The binder covered an exposed strand edge on a GNAT family acetyltransferase from Eubacteriales, along with a hydrophobic patch on one side and a loop on the other. It was a 78-residue minibinder that paired one of its own strands with that edge.

Target sequence: MIQNDDILNMNFYKKEKFTGSYQGMRYLIQKDQEEDAEDENVKHDIFRVTIWPGPYNFASTADDLKSSAVFPFTPEGKEQVVDWLNEQWSARRTEWPGR

Starting binder: MNIVFKLENGKIVYVEKRDPPLYDGNEVYSYPSEAYYFDKNGKVDKILSFGGDVEDTSEEAVKKKIKEYAEYAEKYNQ

All structures and binding changes here came from a computational prediction of each variant's interface, and none was measured. Each variant was built on the best design so far, the template. Residues belong to the binder unless marked as the target's.

## T57F and S58V

Predicted affinity for the target was reduced after T57F and S58V. In this loop, T57 had hydrogen-bonded to the backbone of target P55 through both main chain and side chain, whereas phenylalanine kept only the main-chain bond. V58 added packing against target Y56. Neither mutation could be blamed separately, and the starting design remained the template.

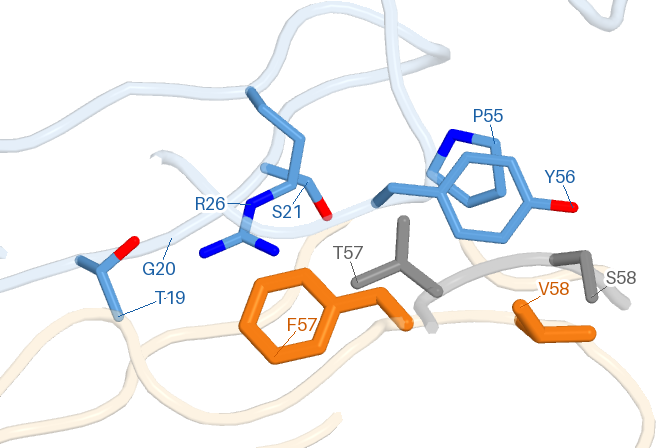
T57F and S58V near target S21, R26, P55 and Y56, with old side chains gray, new ones orange and target residues blue. Each close-up shows one of several predicted models, with close polar atoms joined by dashes; the discussion ignores those that don't recur across predictions.

## Y31L, D45W and S49F

Modelled affinity following Y31L, D45W and S49F turned out about the same. L31 reached target L8, and F49 lay against target T19. W45 exchanged a side-chain hydrogen bond to target Q23 for packing against target Y22. The strand's backbone pairing survived, which may explain the tolerance, but the mutations were not kept.

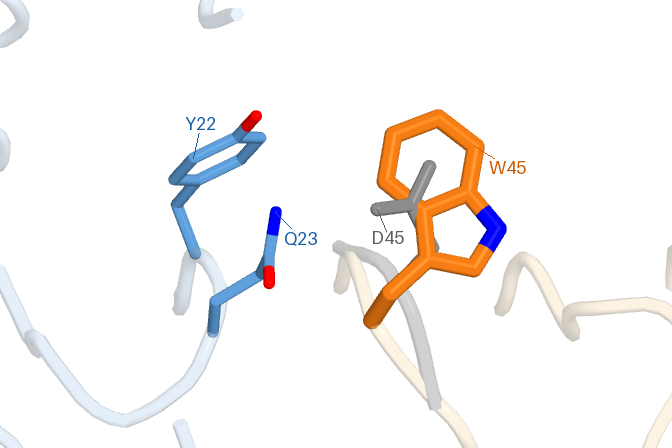
D45W beside target Y22 and Q23.

## S30H, I47Y and D53S

Following S30H, I47Y and D53S, the complex was predicted to be less stable. Y47 stayed paired with target S21, and position 30 had little contact to lose. S53, however, gave up the aspartate's salt bridge to target R26 and hydrogen bond to target N57, a plausible cause of the decline.

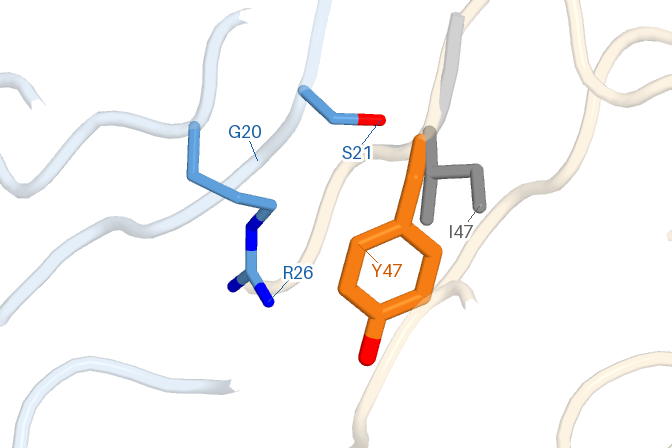
I47Y near target G20, S21 and R26.

## E59Q and N77Q

Computed affinity improved after E59Q and N77Q. Q59, in the helix, now rested against target R99, which also formed a salt bridge with D45. Position 77 made no lasting contact either way. Engaging the target's C-terminal arginine may have helped, and both mutations entered the template.

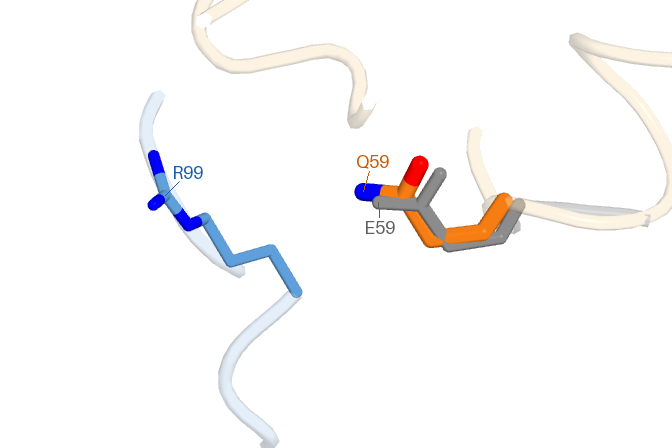
E59Q beside target R99.

## G10A, Y36V and D45K

Predicted affinity following G10A, Y36V and D45K came out far lower. The binder could not be placed reliably, leaving no new contacts to read. Lysine put a positive charge where D45 had paired with target R99, but the other mutations, at positions without steady target contact, might have disturbed the fold.

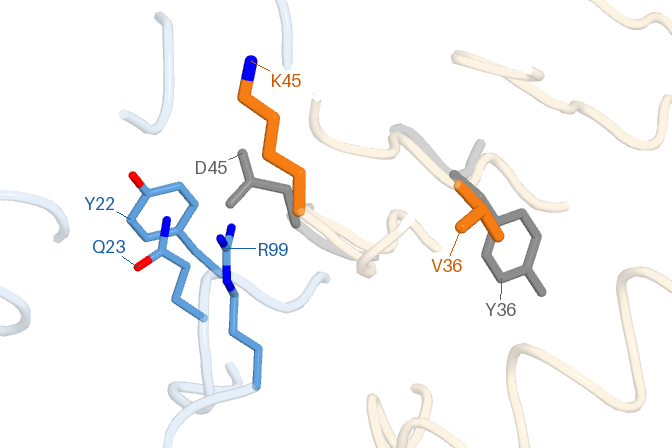
D45K and Y36V laid onto the template's pose, with target Y22, Q23 and R99.

## D45W, S49N and S58F

With D45W, S49N and S58F, the modelled complex was much less stable. N49 kept its backbone bond to target T19, and F58 still touched target P55. Tryptophan at 45 had been tolerated earlier, but now it also cost the salt bridge to target R99. That loss may have contributed, as may either companion mutation.

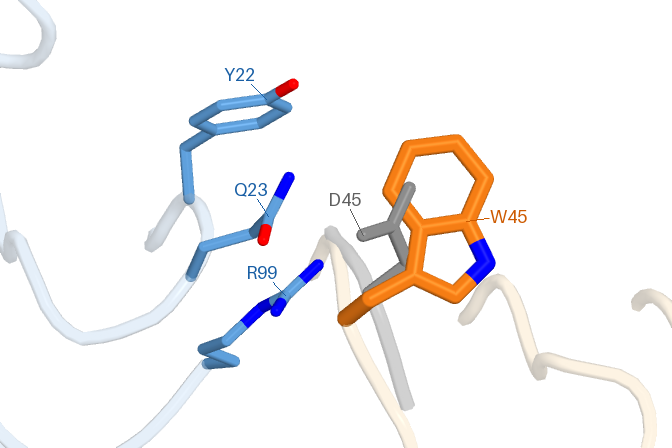
D45W with target Y22, Q23 and R99.

## D53I

Expected affinity fell after D53I. Isoleucine lost the salt bridge to target R26 and only grazed target N57, to which the aspartate had hydrogen-bonded. Like the variant containing D53S, this suggested that the site suited a carboxylate, able both to pair with arginine and to accept hydrogen bonds.

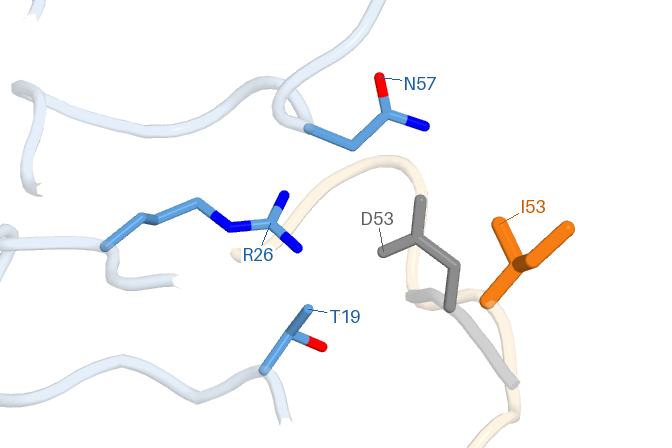
D53I near target T19, R26 and N57.

## D24E, K43L and V54I

Binding affinity following D24E, K43L and V54I was predicted to be higher. E24 kept the salt bridge to target K15 and added packing. L43 settled against target R99, which the like-charged lysine had hardly touched. I54 made the same backbone hydrogen bond to target R26 as valine. Their contributions were not separable here, and all three were carried forward.

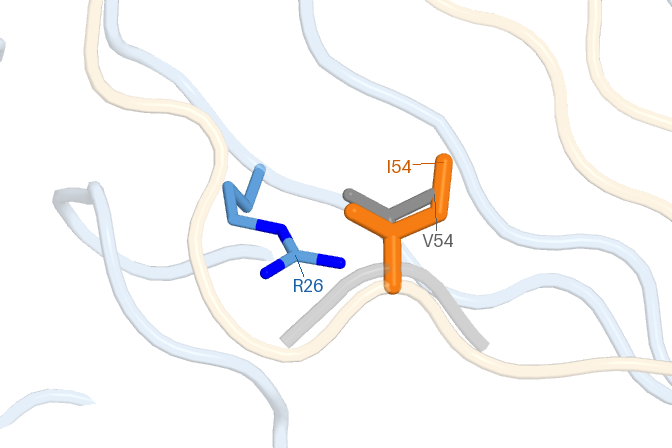
V54I beside target R26.

## I54Q

Following I54Q, the computed complex was far less stable, with no dependable binding position. Isoleucine's contact with target R26 had run through its backbone, so the contacts did not explain this sensitivity. A branched hydrophobic side chain may have helped hold the loop in shape.

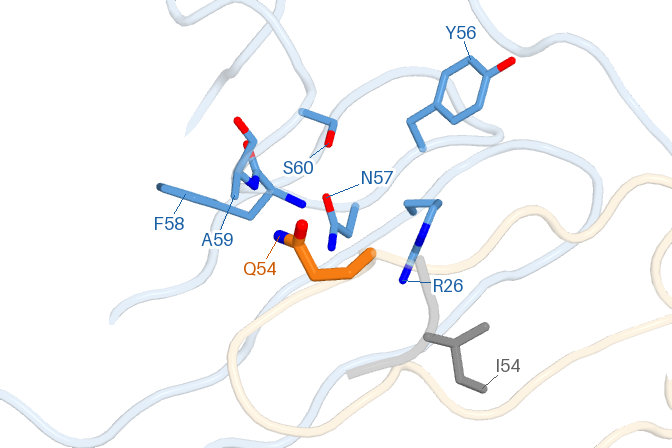
I54Q superimposed on the template's pose, near target R26, Y56, N57 and F58.

## E24D

Predicted affinity was essentially unchanged after the reversion E24D. The shorter acid lost its packing against target K15 but preserved the salt bridge. The earlier gain therefore probably owed more to K43L, V54I or both. The template kept E24.

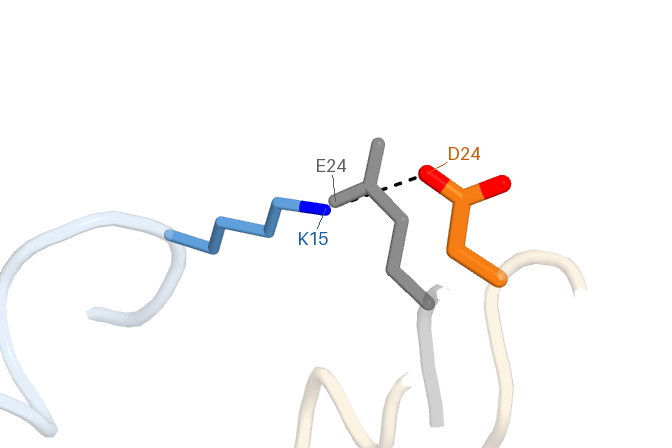
E24D beside target K15.

## T57W

Modelled affinity following T57W turned out about level. Tryptophan gave up the side-chain hydrogen bond to target P55, kept the backbone one, and spread onto target T19 and G20. The broader packing perhaps offset the missing hydroxyl. T57 stayed in the template.

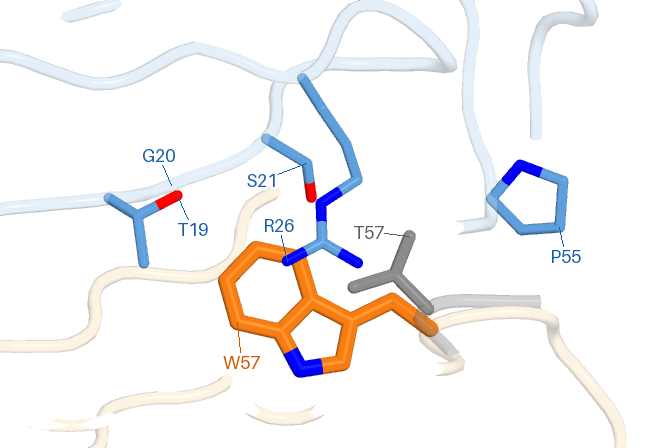
T57W with target T19, G20, S21, R26 and P55.

## I54Q and Q59Y

After I54Q and Q59Y, the complex was predicted to be much less stable. Q54 retained the backbone bond to target R26, although neighbouring E55 lost its own, and Y59 let go of target R99. Since I54Q alone had caused a large drop, the tyrosine's share was uncertain.

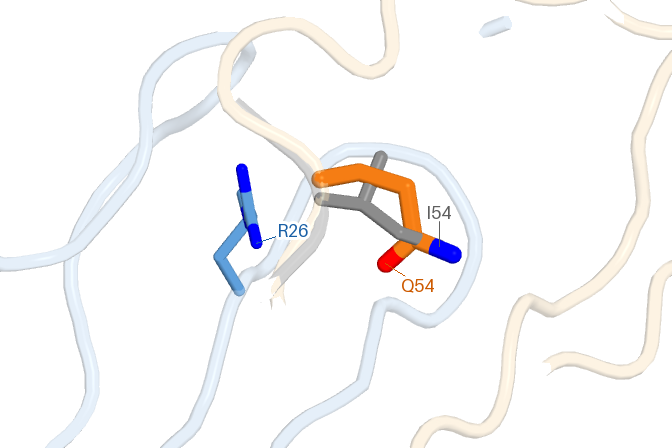
I54Q beside target R26.

## I54R

Computed affinity dropped sharply after I54R, and no convincing pose emerged. Repulsion from target R26 was possible, but neutral glutamine had also fared badly. The simpler inference was that this position favored a compact hydrophobic side chain over a long polar one.

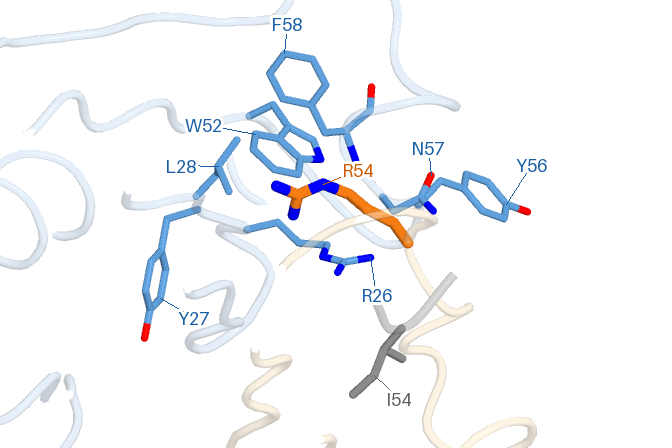
I54R laid onto the template's pose, near target R26, Y27, W52 and F58.

## S30Y, D39Y and K46V

Predicted affinity following S30Y, D39Y and K46V was far lower. Y30 lost the hydrogen bond to target E16, and Y39 the salt bridge to target R99, whose bridge with D45 also disappeared. V46 gave up the lysine's contacts with target M1, D6 and Y22. The damage was too widespread to assign to one mutation.

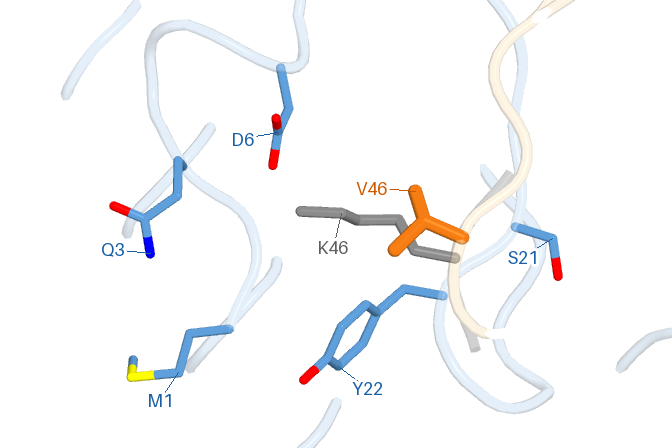
K46V with target M1, D6, S21 and Y22.

## D45Q, F50Y and T57M

Following D45Q, F50Y and T57M, the modelled complex was much less stable, and the binder's placement was uncertain. The mutations removed a charge facing target R99, added a hydroxyl at the patch formed by target L8, F12 and F18, and removed the hydroxyl bonded to target P55. Any of these could have mattered.

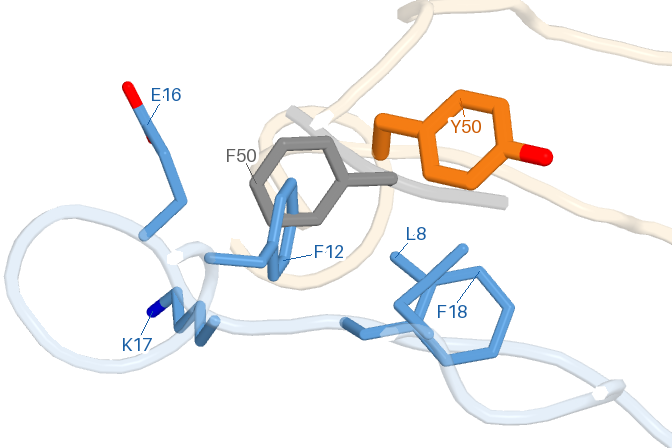
F50Y among target L8, F12, E16, K17 and F18.

## K46Q

Expected affinity held roughly steady after K46Q. Glutamine still lay against target Y22, but lost the salt bridge to target D6 and the hydrogen bond to the backbone of target M1. Those polar contacts thus appeared dispensable, at least while the packing remained. The template kept K46.

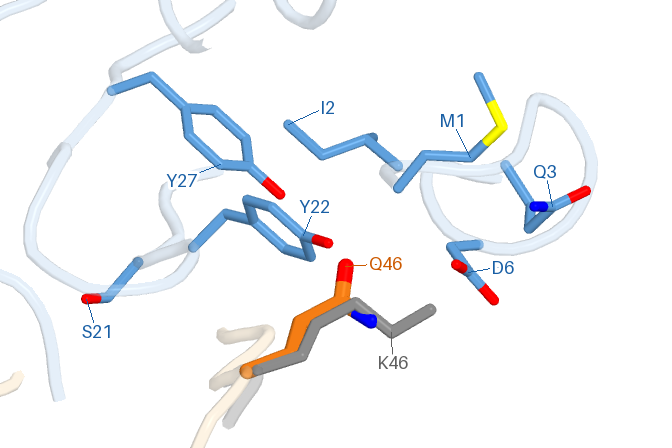
K46Q near target M1, D6 and Y22.

## F50P

Computed affinity following F50P turned out higher. Proline no longer packed against target E16 and K17, but kept the hydrophobic contacts with target L8, F12 and F18. Nearby, S49 and G52 gained backbone hydrogen bonds to target T19, and Y31 reached target L8. The smaller, rigid ring may have let the strand and following loop sit closer. This variant became the template.

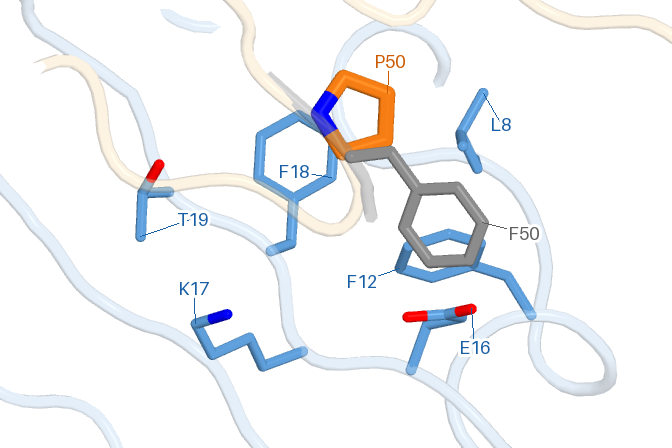
F50P with target L8, F12, F18 and T19.

## What the target favored

The best design carried D24E, K43L, F50P, V54I, E59Q and N77Q. It was predicted to bind far better than the start, with a confidently modelled interface.

Final binder: MNIVFKLENGKIVYVEKRDPPLYEGNEVYSYPSEAYYFDKNGLVDKILSPGGDIEDTSQEAVKKKIKEYAEYAEKYQQ

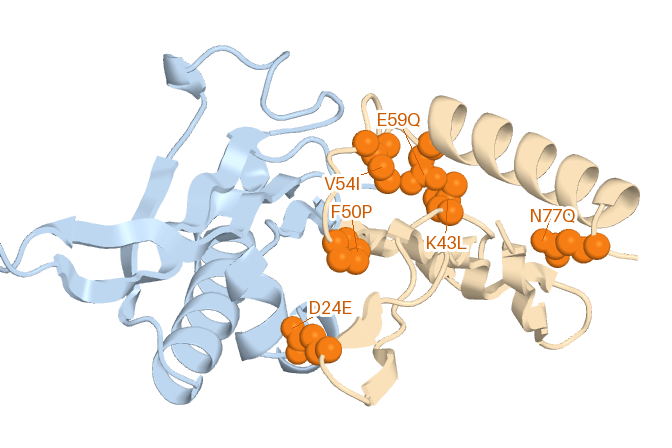
The final complex, with the target pale blue, the binder pale orange and side chains that differ from the start as orange spheres.

The predictions favored a binder strand whose positions 45, 47 and 49 paired through the backbone with target Q23, S21 and T19. Beside it, Y31, L48 and P50 covered the hydrophobic patch of target L8, F12 and F18, with proline preferred to phenylalanine at 50. The following loop did best with aspartate at 53, facing target R26 and N57, and a branched hydrophobic residue at 54. D39, L43, D45 and Q59 surrounded target R99, an apparently favorable mix of acids and neutral packing, though none was tested alone.

There was room for either acid at 24, glutamine at 46 and tryptophan at 57. The predictions argued most clearly against removing the carboxylate at 53 or putting a long polar or positively charged side chain at 54 and, more tentatively, against stripping away the acids around target R99.